The surface this nanobody covered was a mixture of strands and loops, with exposed hydrophobic side chains lying among acidic and basic ones. It belonged to a bacterial B box-type domain-containing protein. All the complexes were computer models, so every structure and binding outcome here is a prediction and not a measurement.

The target sequence was: MVIKILESSPLEIIDNFIRDIWVECCGHLSHFLYKKSEVPMNIKLSSFAVGDVLEYEYDFGTTTHIKLKIIDKIESVKDKMIIVLFRNIEPEYKCVECGKIANMICRNCLEFLCEECMDKHECVEEIGEDIVVPLVNSPRTGECAYTGCDEKLVKKYFPKEII

The starting nanobody was: QVQLQESGGGLVQAGGSLRLSCAASGNIPSRYIMGWYRQAPGKERELVAGIVSSGNTFYADSVKGRFTISRDNAKNTVYLQMNSLKPEDTAVYYCAVVDLLRSAYDDDYIYWGQGTQVTVSS

This is the structural model for those sequences.
């Protein structure tokens, strides 16, 4: 994913964005790391240089890890705080049972499944069918209570030309 | 206005290489992202690689280490060197230019080429 963001923005603006689009399930704690050290969320993006990498972690129990790289600084028109320029598509996962395209994930073991093979899955037999849920386009798919983003909420980040 | 013309597509065997070119003409923005996207039949268009006007590059995970994006500023041309091609790389490849100086809500903030077919046989 590639975004345009005002450099006057605090990291909190990015935390809210990541929650809105990818990770928010239960209001877990999150933090940013720079060179392995935690940084306060009130730090502005202008404090970082092109080429810098930040790490973001959401939920300290079942942690979702995201990396952020500063790829450019530009003088541009002021649109909004964050605009999505490029959105990645969901990777094509294979069902572990049959090798067909998966559309489901087990929340217990994080294995990918097609709907035809769900009943064969060991966790379904041990825990129940509710342990297997639809895949979503997120690094948090299958984790905790995460079921996807609110499409109406995230519309504000996307220009009409994004794919 | 920006016009984009892709070339260099074709048929290649798995493990082979191709080099795509995207020639840009017209009123090219001074701050941009030029990128390559691809679309296979029945799939959504996906990002492959991009290059910022400052020279920084980025890649989709599926192509990292195999594909290299580059540019020739004198010719206003961006290249995609595709190595170790797989049947899964079969798609129409599109060049695009994002004008980083425009509002993302303007109709003219992104321009697309017509596409070039890449077919990788097994």
């Amino acid at each position: 994913m590639v975004i345009k963001i005002l450099e006057s923005s605090p990291l909190e603006i990015i935390d809210n964005f990541i929650r809105d689009i990818w990770v928010e399930c239960c209001g877990h704690l999150s933090h940013f790391l720079y060179k392995k050290s935690e940084v306060p969320m009130n730090i502005k993006l202008s404090s970082f240089a092109v080429g810098d990498v930040l790490e973001y972690e959401y939920d300290f129990g079942t942690t979702t890890h995201i990396k952020l790289k500063i790829i450019d600084k530009i003088e541009s028109v002021k649109d909004k705080m964050i605009i999505v320029l490029f959105r990645n598509i969901e990777p094509e996962y294979k069902c572990v049972e049959c090798g067909k395209i998966a559309n489901m994930i087990c929340r217990n073991c994080l294995e990918f499944l097609c709907e035809e093979c769900m009943d064969k899955h060991e966790c379904v037999e041990e825990i129940g069918e509710d342990i297997v849920v639809p895949l979503v386009n997120s690094p948090r798919t299958g984790e905790c209570a995460y079921t996807g983003c609110d499409e109406k909420l995230v519309k504000k980040y996307f220009p009409k030309e994004i794919i | 206005q920006v016009q984009l013309q892709e070339s260099g597509g074709g048929l290649v065997q798995a493990g082979g290489s191709l080099r795509l070119s995207c020639a840009a003409s017209g009123n090219i923005p001074s701050r941009y992202i030029m990128g390559w996207y691809r679309q296979a039949p029945g799939k959504e268009r996906e990002l492959v690689a991009g290059i910022v006007s400052s020279g920084n590059t980025f890649y989709a995970d599926s192509v990292k280490g195999r594909f290299t994006i580059s540019r020739d500023n004198a010719k206003n041309t961006v290249y995609l060197q595709m190595n170790s091609l797989k049947p899964e790389d079969t798609a129409v490849y599109y060049c695009a230019v994002v004008d980083l100086l425009r509002s993302a809500y303007d109709d003219d903030y992104i321009y697309w080429g017509q596409g070039t077919q890449v077919t990788v046989s097994s």

Positions are numbered straight along each chain, without an antibody numbering scheme. At the start, the nanobody's framework, CDR1, CDR2 and CDR3 all converged on target F86. CDR2 also lay by target I71 and D72, while CDR3 reached from I74 across to P159. Each candidate made one substitution in the running best and was compared with it.

We begin in CDR2, with S to D at position 54, where the serine only grazed target I71 and D72. As a result of this substitution, predicted affinity decreased. The aspartate put a negative charge next to target D72, and the two probably repelled each other. The starting design remained the running best.

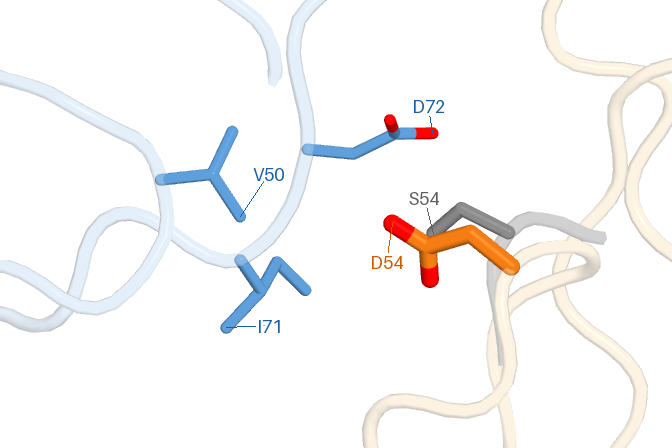
S to D at position 54, with the old side chain in gray, the new one in orange, and target V50, I71 and D72 in blue. In every panel, a dashed line is a polar contact in that particular model; some don't hold up in repeat predictions, and the text doesn't count them.

Next came F to H at position 58, a CDR2 ring that rested against target V2, I71 and F86. In the model, this rendered the binder far less sticky toward the target. No reliable pose emerged, so we cannot describe new contacts, but a smaller, more polar ring plausibly suited that hydrophobic cluster poorly. The phenylalanine stayed.

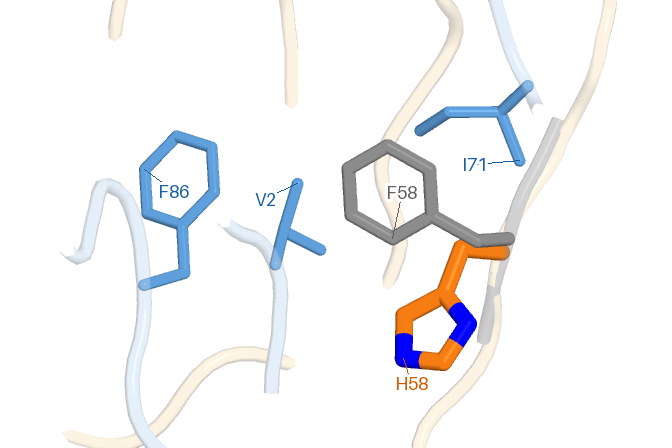
F to H at position 58, with target V2, I71 and F86.

In CDR3, a candidate changed L to V at position 101, which had brushed target E75, S76 and V77. Predicted binding held. The new residue's backbone hydrogen-bonded to target S76 and V77, but such bonds require no particular side chain, and they brought no evident gain. The substitution was not kept.

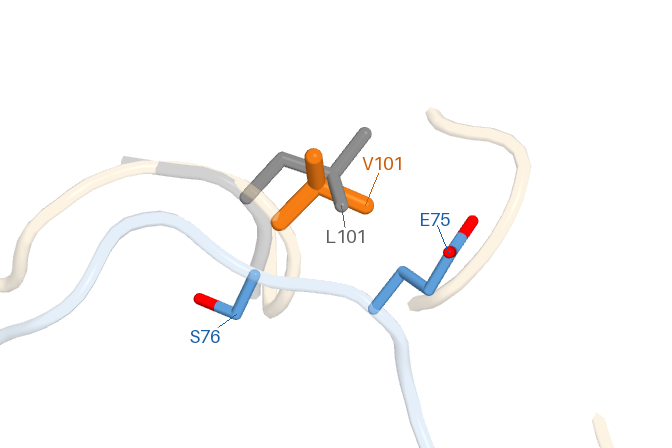
L to V at position 101, with target E75 and S76.

Its neighbor changed from R to A at position 102, where the binder's backbone bonded to target K4. Introducing alanine kept the expected affinity about level. That bond survived, although binder R31 lost one to target K73. The arginine side chain seemed dispensable in this setting, but the running best was unchanged.

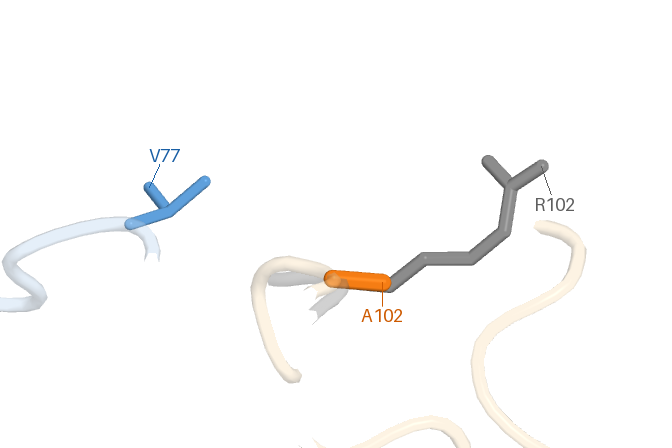
R to A at position 102, with target V77.

Then came L to I at position 100. This CDR3 leucine leaned on target I74, and its backbone bonded to S76. Computed affinity fell sharply, and the complex could not be modeled with confidence. Isoleucine is just as hydrophobic but branches closer to the backbone, so shape may have been the difficulty. Leucine was retained.

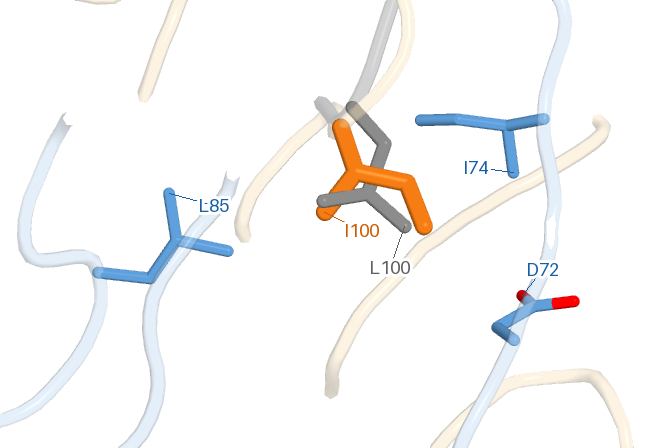
L to I at position 100, with target D72, I74 and L85.

Farther along CDR3 was Y to N at position 109, replacing a ring that lay against target L85. The modeled binder became no more or less sticky. Asparagine hydrogen-bonded to target K160, and binder S54 and L101 gained bonds too, perhaps offsetting the lost packing. The starting design still stood.

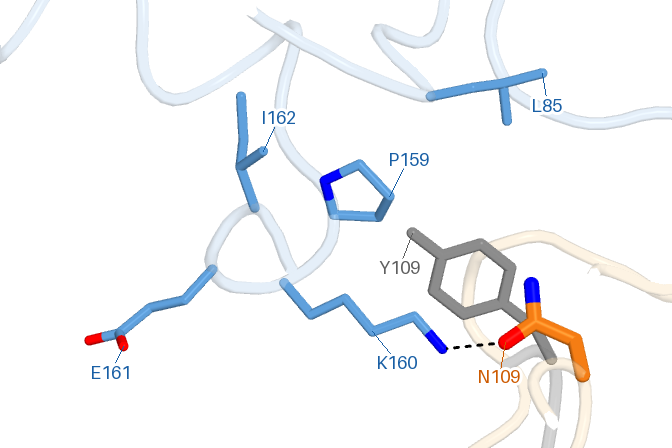
Y to N at position 109, with target L85, P159, K160, E161 and I162.

Another CDR3 candidate changed A to L at position 104. The alanine touched target I83 and P159, with a backbone bond to D79. Predicted binding improved. Leucine kept the I83 and D79 contacts and added a backbone-to-backbone bond with target K160. Binder S54 and Y109 gained hydrogen bonds, while R31 lost one and V98 left target F86. The larger side chain may have seated the loop better, and this became the running best.

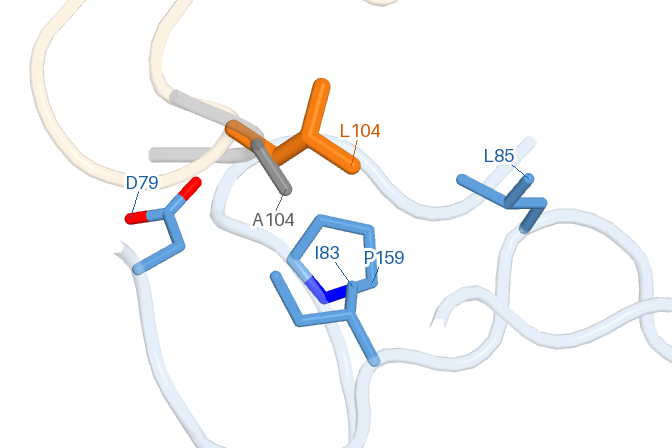
A to L at position 104, with target D79, I83, L85 and P159.

In CDR1 came R to L at position 31, where the arginine now simply rested on target I74. Introducing leucine raised the predicted affinity. It packed against both I74 and S76, and binder S54 and N56 now hydrogen-bonded to target D72. A nonpolar side chain was probably a better partner for I74, though the CDR2 shift may have contributed. This substitution was carried forward too.

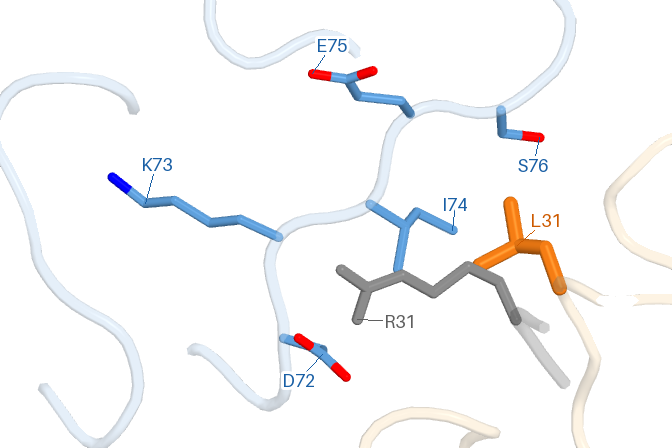
R to L at position 31, with target D72, K73, I74, E75 and S76.

Back in CDR3, we come to Y to D at position 105. The tyrosine spread across target D79, K80, I83, F158 and P159, and bonded to the backbone of K156. Computed affinity held. Aspartate packed against target K80 and formed a salt bridge with it, but sat near the like-charged D79. The bridge may have compensated, though the contacts hardly explain why losing so much packing cost so little. Tyrosine stayed.

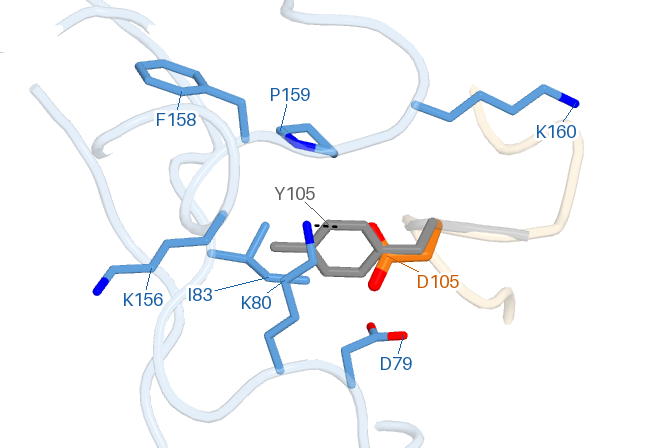
Y to D at position 105, with target D79, K80, I83, K156, F158, P159 and K160.

The next candidate changed L to A at position 104, removing the leucine that touched target I83 and bonded through its backbone to D79 and K160. The binder came out less sticky in the model. Alanine touched target I83 and P159, but the K160 bond disappeared. Binder Y37 also left target I163, and Y105 left D79 and K80. Bulk here apparently supported contacts elsewhere, and leucine remained.

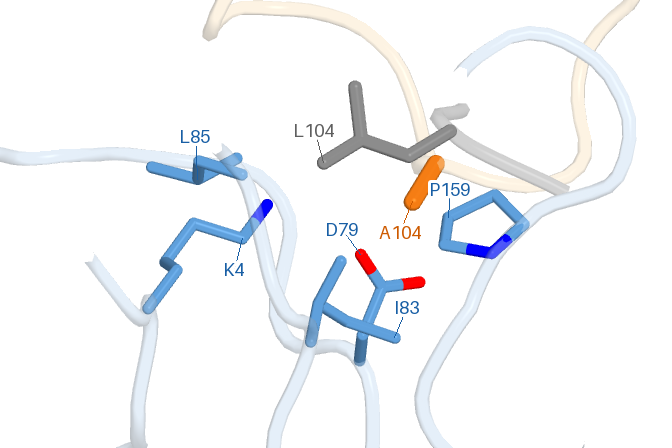
L to A at position 104, with target K4, D79, I83, L85 and P159.

Near the end of CDR3 was I to L at position 110, which lay against target I163. Expected binding improved. Leucine touched E161 as well as I163, although binder Y109 let go of target P159. Branching farther from the backbone may have helped it span both residues. This candidate became the running best.

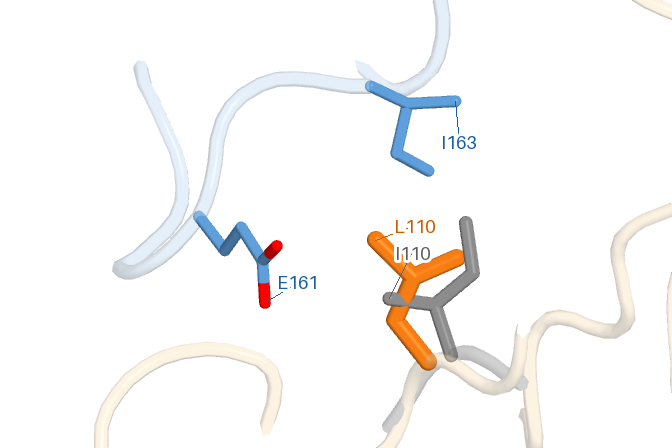
I to L at position 110, with target E161 and I163.

CDR2 then changed from S to A at position 54, whose hydroxyl was by now bonded to target D72. Introducing alanine greatly lowered the predicted affinity. It scarcely reached D72, binder N56 lost its own bond there, and Y105 lost contact with target F158. Taken with the aspartate result, this suggested that a neutral hydrogen-bond donor suited the spot. Serine was kept.

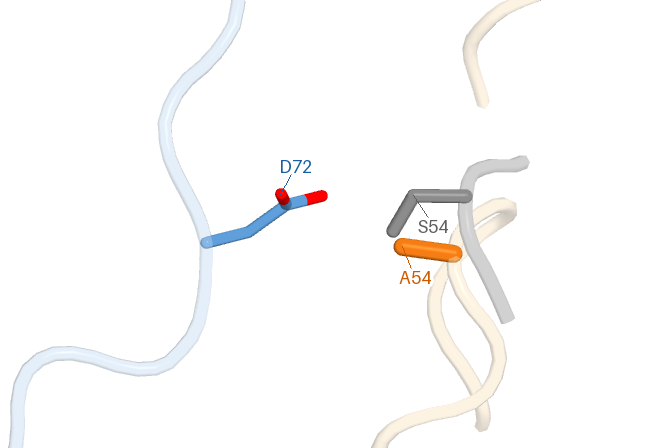
S to A at position 54, with target D72.

In CDR1 followed L to F at position 31, where leucine covered target I74 and S76. Modeled affinity held. The ring lay on target I74 and E75, so either hydrophobic side chain seemed to serve. Binder S54 and N56 lost their bonds to target D72, but new packing by V52 and a backbone bond from S53 may have made up for them. The running best kept leucine.

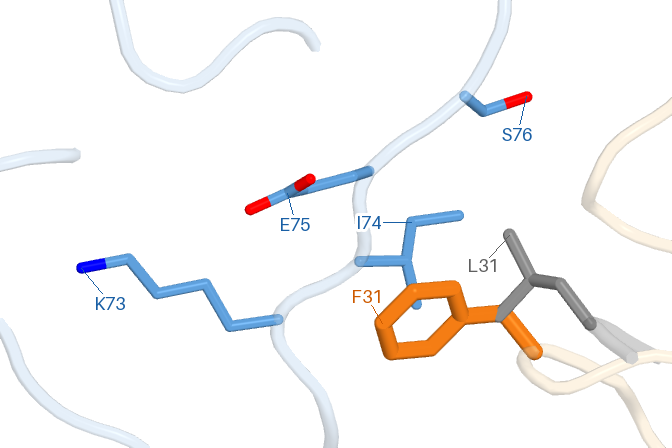
L to F at position 31, with target K73, I74, E75 and S76.

Then came L to M at position 104, again replacing the leucine beside target I83. This left the binder about as sticky as before in the prediction. Methionine packed on target L85 and P159 instead, and preserved the backbone bonds to D79 and K160. Either long hydrophobic side chain could apparently position the loop. The substitution was not adopted.

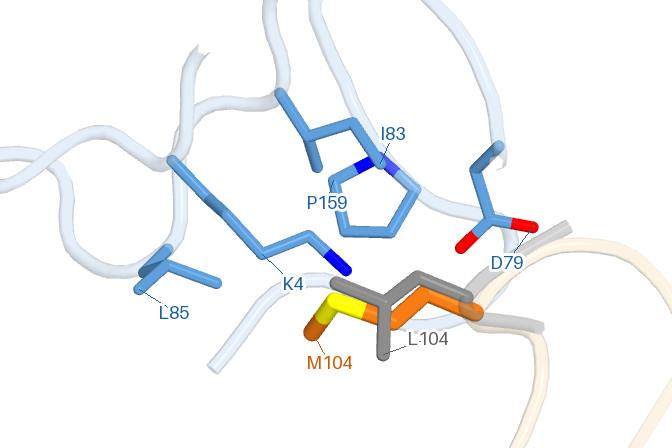
L to M at position 104, with target K4, D79, I83, L85 and P159.

R to A at position 102 was tried on the newer running best, where the arginine only skimmed target V77 and D79. Predicted binding worsened greatly. Alanine made little contact, binder L104 lost its bond to target K160, and Y105 left F158. The salt bridge to K160 also passed from binder D108 to D107. Arginine may have been supporting this arrangement of the loop indirectly, so the earlier neutral result did not transfer. It stayed.

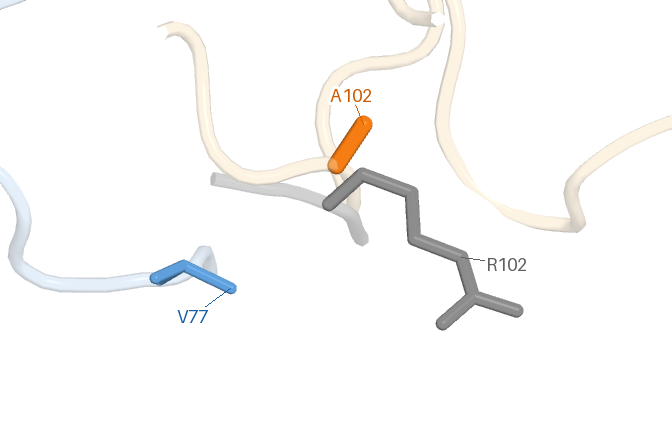
R to A at position 102, with target V77.

Another candidate changed L to N at position 110, where leucine lay across target E161 and I163. Introducing asparagine lowered the computed affinity. It hardly met either residue, although binder Y109 regained target P159. A polar amide was probably a poor cover for I163, and leucine was retained.

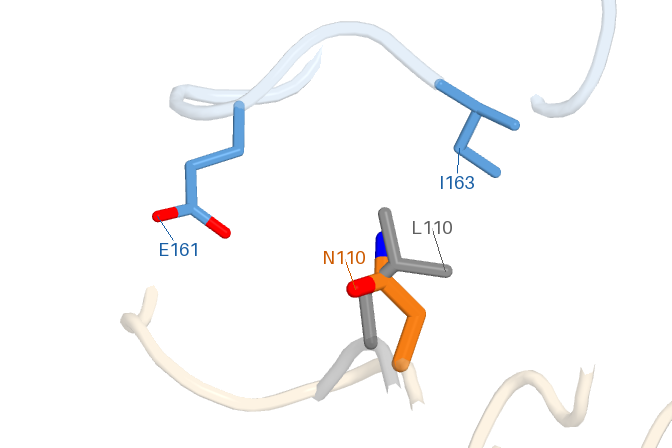
L to N at position 110, with target E161 and I163.

L to A at position 104 was also repeated, now alongside binder L110, removing the leucine with its contacts to target D79, I83 and K160. Predicted affinity dropped steeply. Alanine again touched target I83 and P159 without the K160 bond, and binder Y37 and Y105 lost the same contacts as before. That repetition supported a loop-positioning role for the larger side chain, and the running best stood.

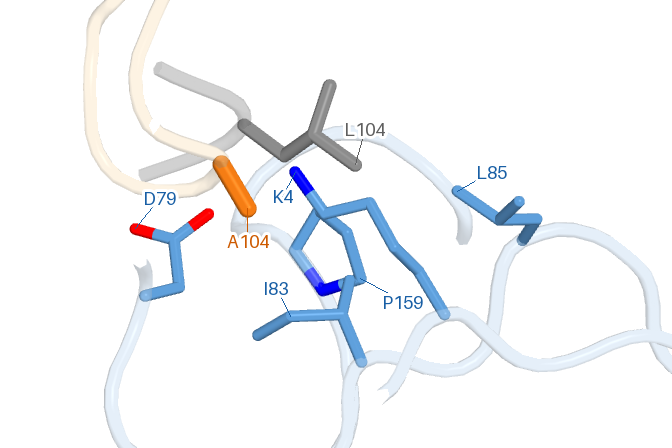
L to A at position 104, with target K4, D79, I83, L85 and P159.

The overall best therefore carried three substitutions: R to L at position 31, A to L at position 104, and I to L at position 110. It was predicted to bind far better than the starting design, with moderate confidence in the modeled interface.

Its sequence was: QVQLQESGGGLVQAGGSLRLSCAASGNIPSLYIMGWYRQAPGKERELVAGIVSSGNTFYADSVKGRFTISRDNAKNTVYLQMNSLKPEDTAVYYCAVVDLLRSLYDDDYLYWGQGTQVTVSS

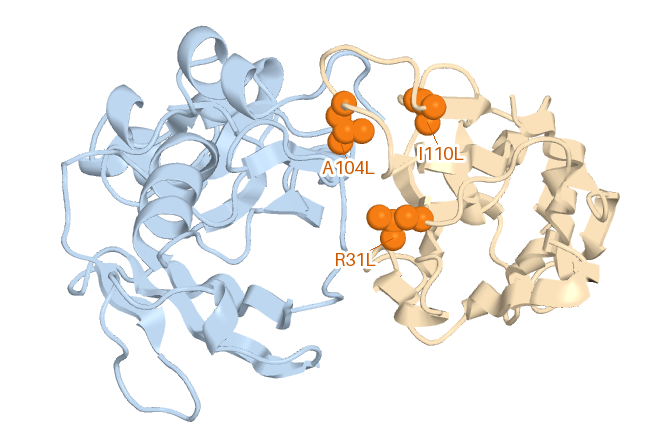
The whole final complex, with the target in pale blue, the binder in pale orange, and the side chains that differ from the start as orange spheres.

So what did this target want? The predictions favored well-shaped hydrophobic side chains on its exposed nonpolar patches. That meant phenylalanine at binder position 58 against target V2, I71 and F86, with binder I33, Y37 and L47 also around F86, though those were never varied. It meant leucine or phenylalanine at 31 over target I74, leucine or methionine at 104 near target I83 and P159, and leucine at 100 and 110. They also favored serine at binder position 54 beside target D72, and arginine at 102 once the three leucines were in place.

Binder positions 101, 105 and 109 each tolerated the one substitution tried. What the predictions argued against was aspartate or alanine at 54, a polar replacement at 58 or 110, isoleucine at 100, and alanine at 104 or, in the improved design, at 102.